User: Which surface of the target, a polymerase nucleotidyl transferase domain-containing protein from Pseudomonadota, is this minibinder to cover?

Target: MKPSLLLQSRKKEILAVFGKYPLICNPRVFGSVSRGDDTENSDIDLLVDAKTGTTLLDLGGLQEELQKLLGIKVDLLTPDDISAHFRDKVLTEAVAL

Starting binder: MSDRERVDRLHAEAVAALRRKLDARVAAGADPESVGRIFDIVTELARRYLDRGDPQRGIAAVRRFVRELAQ

Co-folded model of the target and the binder:
């Protein structure tokens, strides 16, 4: 199943997982899923905001839980994780979950 | 020190801090396989922050996260 279809079909479960991480918010999708050119082998690229107090364990735990739920690789990024060259483009093109 | 050397050193620091934190969880009874998966994910996240982001922002973000891991 394409990641775009999986995200649509499992949206309530995905949002429930995010609810367990209150300092991580504003989930958005970018990359091939946001462009509509994802394939069955595509990763999911998610962009989130991490409030002060968020640890790498929080981000890693969230990424792992989403990967287990969806059965595909999830890359969980924050804006600081994106080069300045591409950051404004990704932020503009990202689509809310 | 070059940006590359700074990135490598910060990544090693993040990995060491993470190793200590997760070893304590295993000693307290956490499942070693689950901990191993979290270790892999977080070391990749730290590398990605350092490799993909603006060099100065990525360095600052990982330094902040390393401090928060130590708490």

Model: The surface is mostly helical. Target L56, L57, L59, G60 and G61 form a nonpolar patch bordered by T55, Q63, E64, Q67 and K68. Nearby lie strand residues L76 and L77, then T78 and the acidic D80 and D81. All structures and binding effects described here are computed predictions, not measurements.

User: With the start as the reference, what do R37→M and D54→Q do?

Model: They bring a predicted loss. The binder gives up charges in helix 2 and the following loop, but neither design docks reliably, so contacts cannot explain the result.

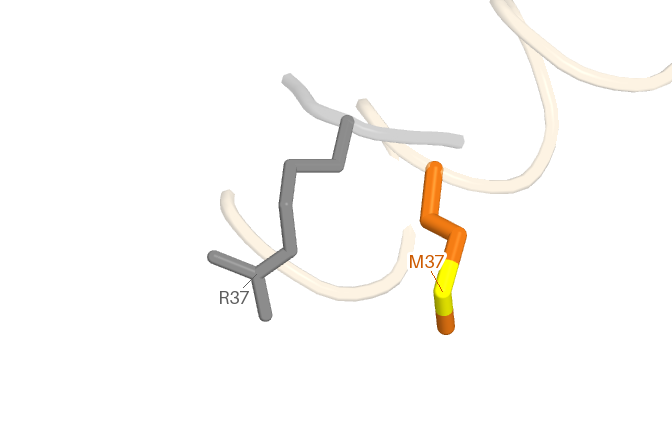
R37→M with the old binder overlaid on the new pose, old side chain gray and new orange; target residues, blue in close-ups, are too distant to appear. Only one of the repeated predictions is pictured each time, with dashes for its possible hydrogen bonds; the discussion ignores those that don't recur across predictions.

User: What about D54→R with L69→M?

Model: This is also a predicted loss. Reversing the binder's loop charge and placing a more flexible side chain in helix 3 leaves its placement uncertain.

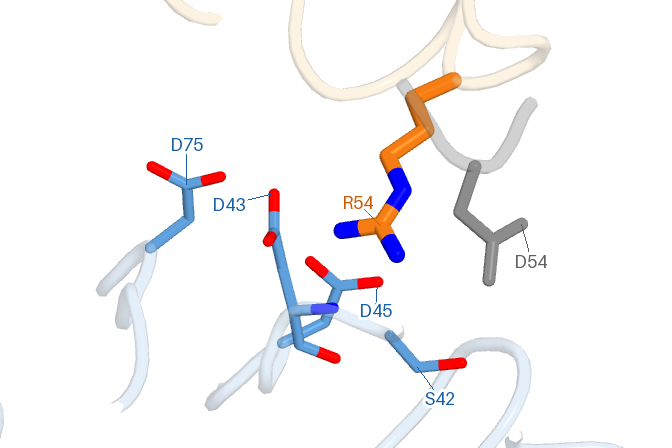
D54→R with the old binder overlaid on the new pose, near target S42, D43, D45 and D75.

User: And R52→K, G53→M and F65→N?

Model: The prediction is essentially unchanged, and the start remains the reference. Binder K52 in the loop and N65 in helix 3 rest against target D81 and L56 respectively, each hydrogen-bonding to its partner's backbone, while M53 finds no lasting partner. These contacts bring no net advantage.

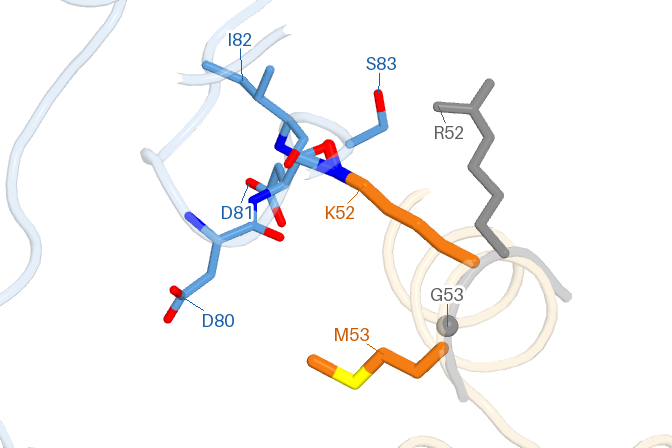
R52→K and G53→M with the old binder overlaid on the new pose, near target D80, D81, I82 and S83.

User: How do E13→R and I38→L fare?

Model: They give a large predicted gain, and this variant becomes the reference. The binder now has a defined placement, with L38 in helix 2 lying against target L57 and G60. Binder R13 in helix 1 makes no stable contact. Leucine branches farther from the backbone than isoleucine and favors helices more, so it may fit better over the glycine, though neither change is tested alone.

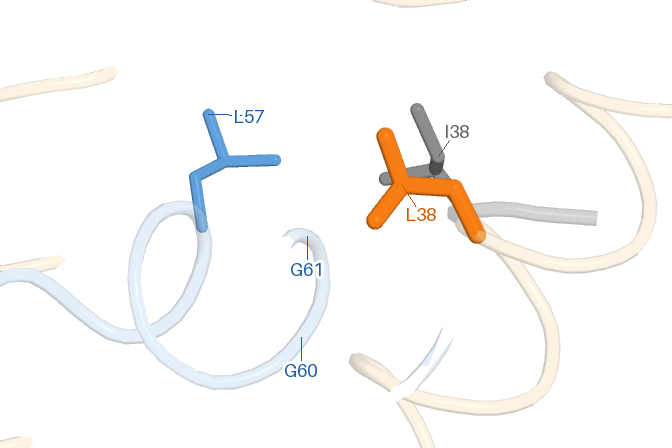
I38→L beside target L57, G60 and G61.

User: What happens with L50→I and R67→D?

Model: A large predicted loss follows, and the placement becomes uncertain. Neither binder position, in helices 2 and 3 respectively, holds onto the target in the reference, so the cause may lie within the binder's fold.

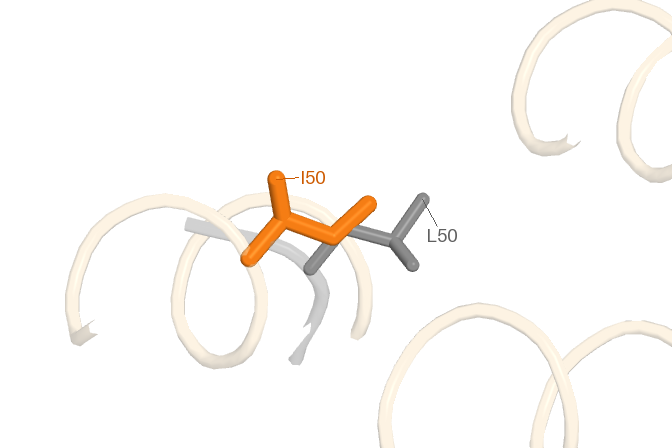
L50→I overlaid on the reference pose, with no target residue close enough to draw.

User: What of S34→R, A46→G and D54→L?

Model: The predicted loss is large, with no reliable docking. In the reference's helix 2, S34 grazes target E64 and K68, and A46 grazes target L56; binder D54 has no stable contact. Glycine may loosen the helix or arginine may crowd the interface, but the effects cannot be separated.

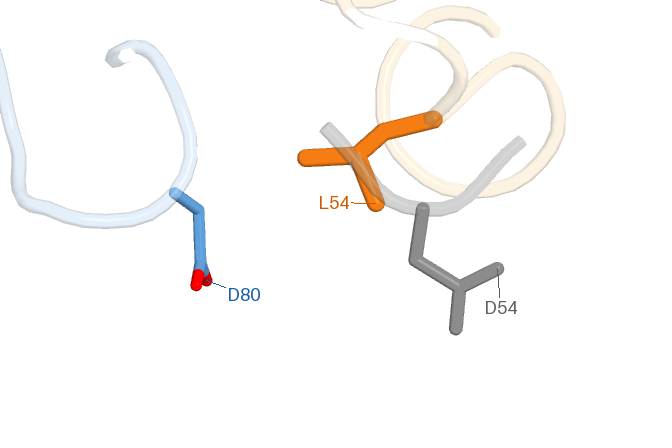
D54→L overlaid on the reference pose, near target D80.

User: And A12→E, A14→Y and L50→I?

Model: Again there is a large predicted loss. None of these binder positions steadily touches the target, so contacts do not explain why the docking becomes uncertain. Larger side chains in helix 1, or isoleucine in helix 2, might disturb how the helices fit together.

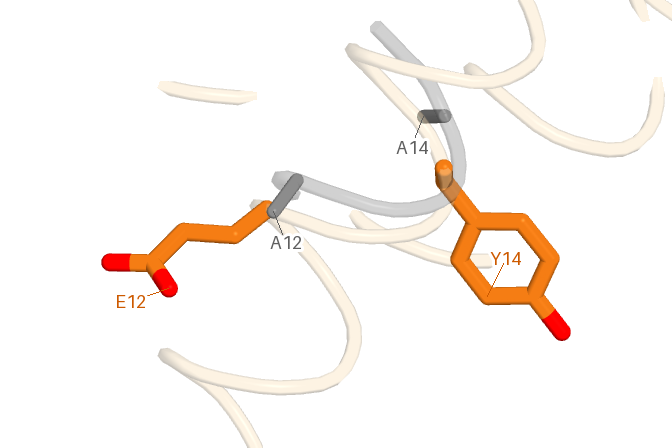
A14→Y and A12→E overlaid on the reference pose, with no target residue in range.

User: What do R57→Q and R67→D give?

Model: A predicted gain, and both helix 3 changes carry into the new reference. Binder R57 gives up a salt bridge to target D80, and neither new residue makes a lasting contact. Elsewhere, binder R52 now leans on target D80 and forms a salt bridge with D81, while binder Y49 loses its hydrogen bond to target T78 and its contact with D81.

Removing one arginine may let another engage the acidic pair. Since R67→D is tolerated here, L50→I becomes the likelier cause of their earlier joint loss.

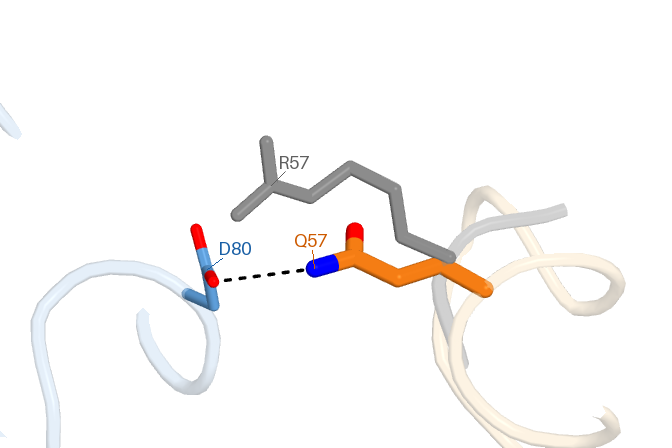
R57→Q beside target D80.

User: How about R25→Q and F65→Y?

Model: They produce a large predicted loss and an unsettled placement. Binder R25 in helix 1 only brushes target L57, whereas F65 sits against target L56 and L57. Tyrosine may push a hydroxyl into that oily patch without a partner, though the other change could contribute.

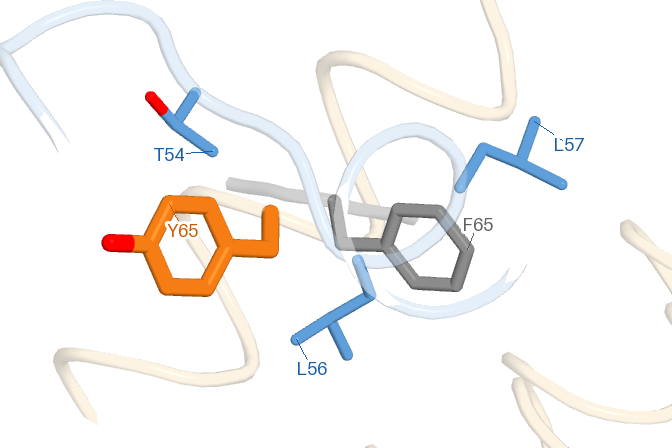
F65→Y overlaid on the reference pose, with target T54, L56 and L57.

User: What about I41→N with R48→M?

Model: That pair causes a large predicted loss, leaving no dependable docking. In the reference's helix 2, I41 covers target G60, Q63 and E64, while R48 hydrogen-bonds to the target's L76 backbone and forms a salt bridge with D81. Asparagine offers less nonpolar surface, and methionine can replace neither polar interaction, so both plausibly hurt.

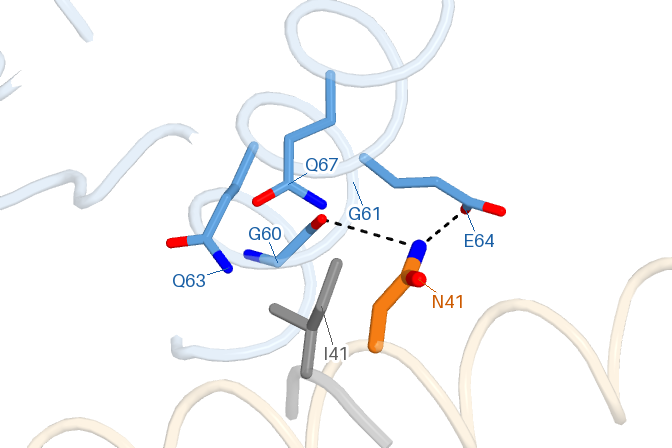
I41→N among target G60, G61, Q63, E64 and Q67.

User: And L45→F with R48→K?

Model: The result is a large predicted loss. In helix 2, binder L45 touches target L59, and phenylalanine also reaches target G60 and Q63. Binder K48, however, keeps none of arginine's hold on target L76 and D81. Charge alone may be insufficient without arginine's reach and hydrogen-bonding group, or the bulky ring may shift the helix.

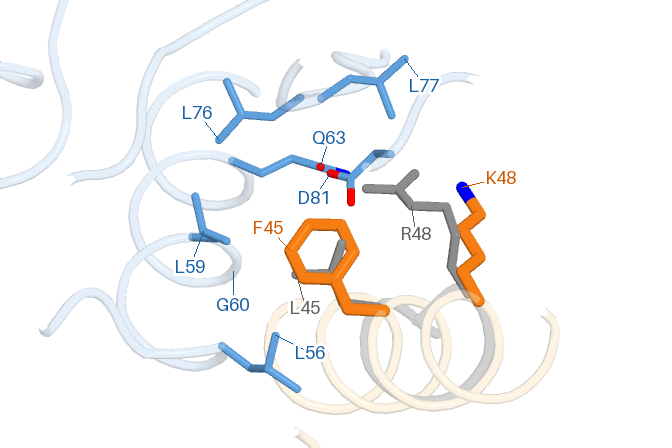
L45→F and R48→K with target L56, L59, G60, Q63, L76, L77 and D81.

User: What comes of A46→G and Q57→E?

Model: A large predicted loss, with the placement again uncertain. Binder A46 only skims target L56, and Q57 has no steady partner. Glycine could weaken helix 2, while glutamate could be repelled by target D80.

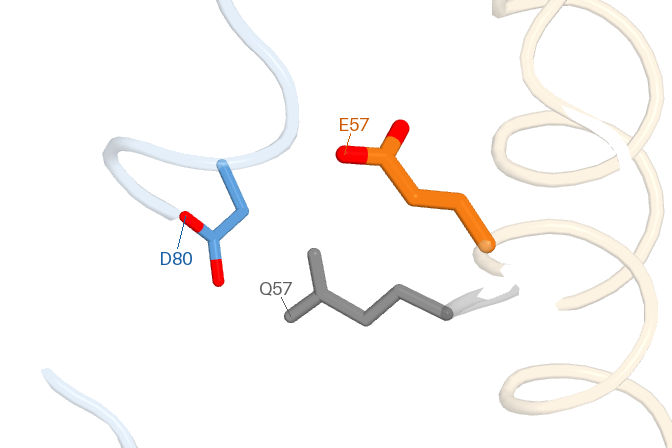
Q57→E overlaid on the reference pose, near target D80.

User: How do R48→E and R52→M do?

Model: This variant shows a large predicted loss and no longer docks reliably. Both binder arginines form salt bridges with target D81 in the reference. Making one negative and the other neutral probably destroys the charge match with this acidic edge.

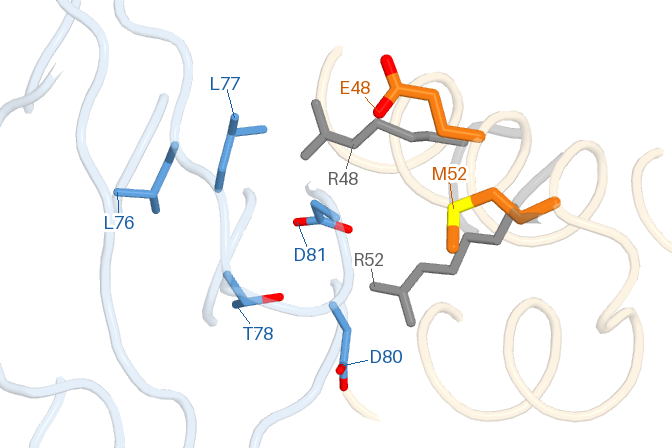
R48→E and R52→M overlaid on the reference pose, with target L76, L77, T78, D80 and D81.

User: What about R37→I, L38→I and E68→S?

Model: Together they bring a large predicted loss and an ill-defined placement. In the reference, R37 pairs with target E64 despite the nearby positive K68, L38 meets target L57 and G60, and E68 in helix 3 brushes target T55. Restoring isoleucine at binder position 38 may undo the earlier fit, but removing the salt bridge could matter too.

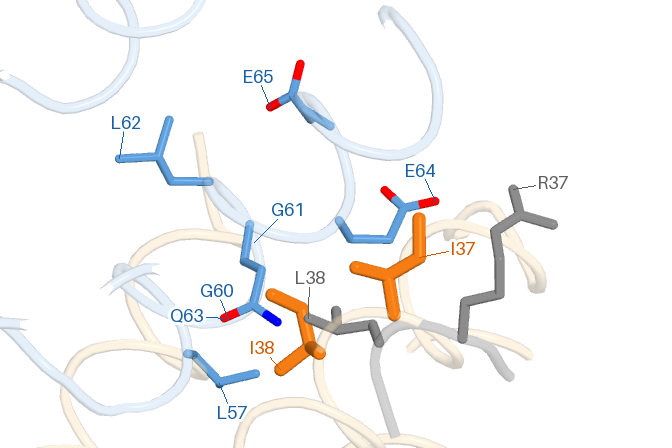
L38→I and R37→I overlaid on the reference pose, with target residues including L57, G60 and E64.

User: And L18→R with R48→Y?

Model: The prediction is a large loss, without a settled docking. Binder L18 in helix 1 rests on target L57, where a charge is probably unwelcome. Tyrosine at binder position 48 also cannot keep the salt bridge to target D81.

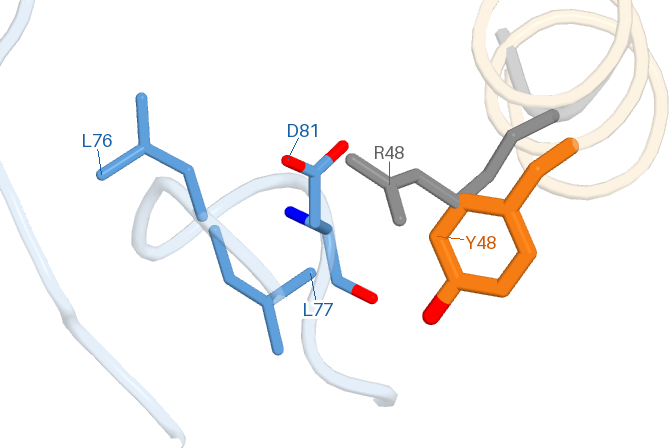
R48→Y overlaid on the reference pose, with target L76, L77 and D81.

User: What do E44→R, P55→R and R63→E do?

Model: They yield a predicted gain, and all three join the reference. These binder positions, 44 in helix 2 and the others in helix 3, have no stable target contact before or after, but binder R52 gains a hydrogen bond to target T78. The benefit seems indirect, perhaps through a shifted loop or a more positive binder near the target's acids.

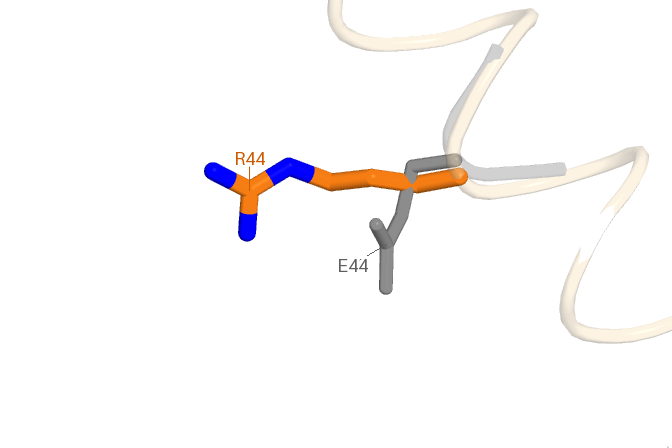
E44→R, with no target residue near enough to show.

User: How about R4→E and D23→R?

Model: They lead to a predicted loss. Neither helix 1 position engages the target in either design, yet binder R52 loses its hydrogen bond to target T78. The contacts do not reveal how these changes act at a distance.

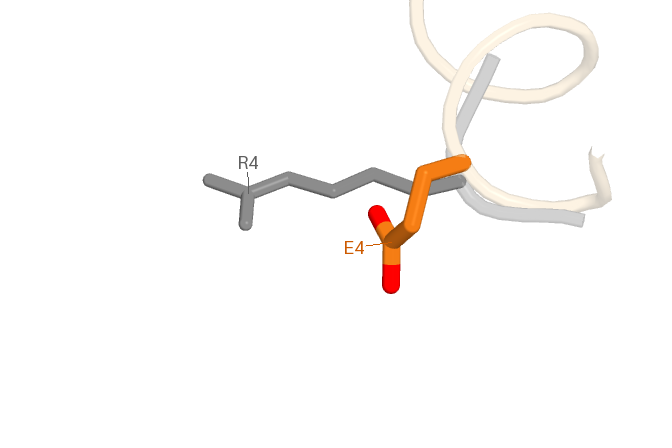
R4→E, with no target residue within drawing range.

User: Which design comes out best, and what does this target want?

Model: The best design is: MSDRERVDRLHARAVAALRRKLDARVAAGADPESVGRLFDIVTRLARRYLDRGDRQQGIAAVERFVDELAQ

It carries E13→R, I38→L, E44→R, P55→R, R57→Q, R63→E and R67→D, giving a large predicted gain over the start and a confidently modelled interface.

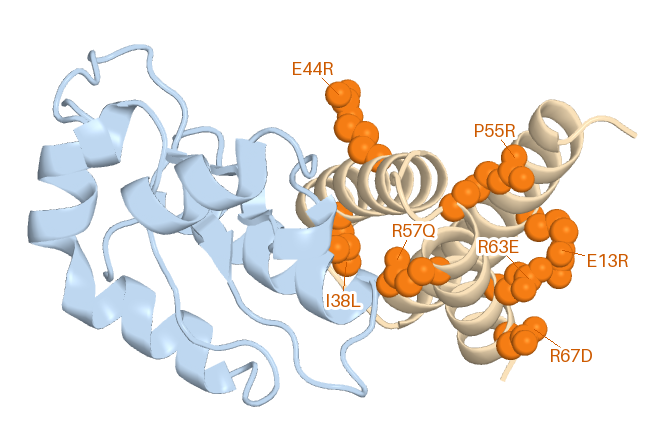
The whole final complex, target pale blue and binder pale orange, with side chains that differ from the start as orange spheres.

The predictions favor a nonpolar face on binder helix 2: L38 against target L57 and G60, I41 over target G60, Q63 and E64, V42 against target L56 and L57, and L45 on target L59. Binder L18, Y49 and F65 complete the cover over the target's L56 and L57 pair.

They also favor arginines at the edges. Binder R37 pairs with target E64. Binder R48 reaches the target's L76 backbone, L77 and D81, and binder R52 engages target T78, D80 and D81.

On the binder, the predictions argue against replacing R48, even with lysine, adding polarity to the nonpolar face, or placing glycine at 46 or isoleucine at 38 or 50. Each caution is an inference, because every variant combines several changes.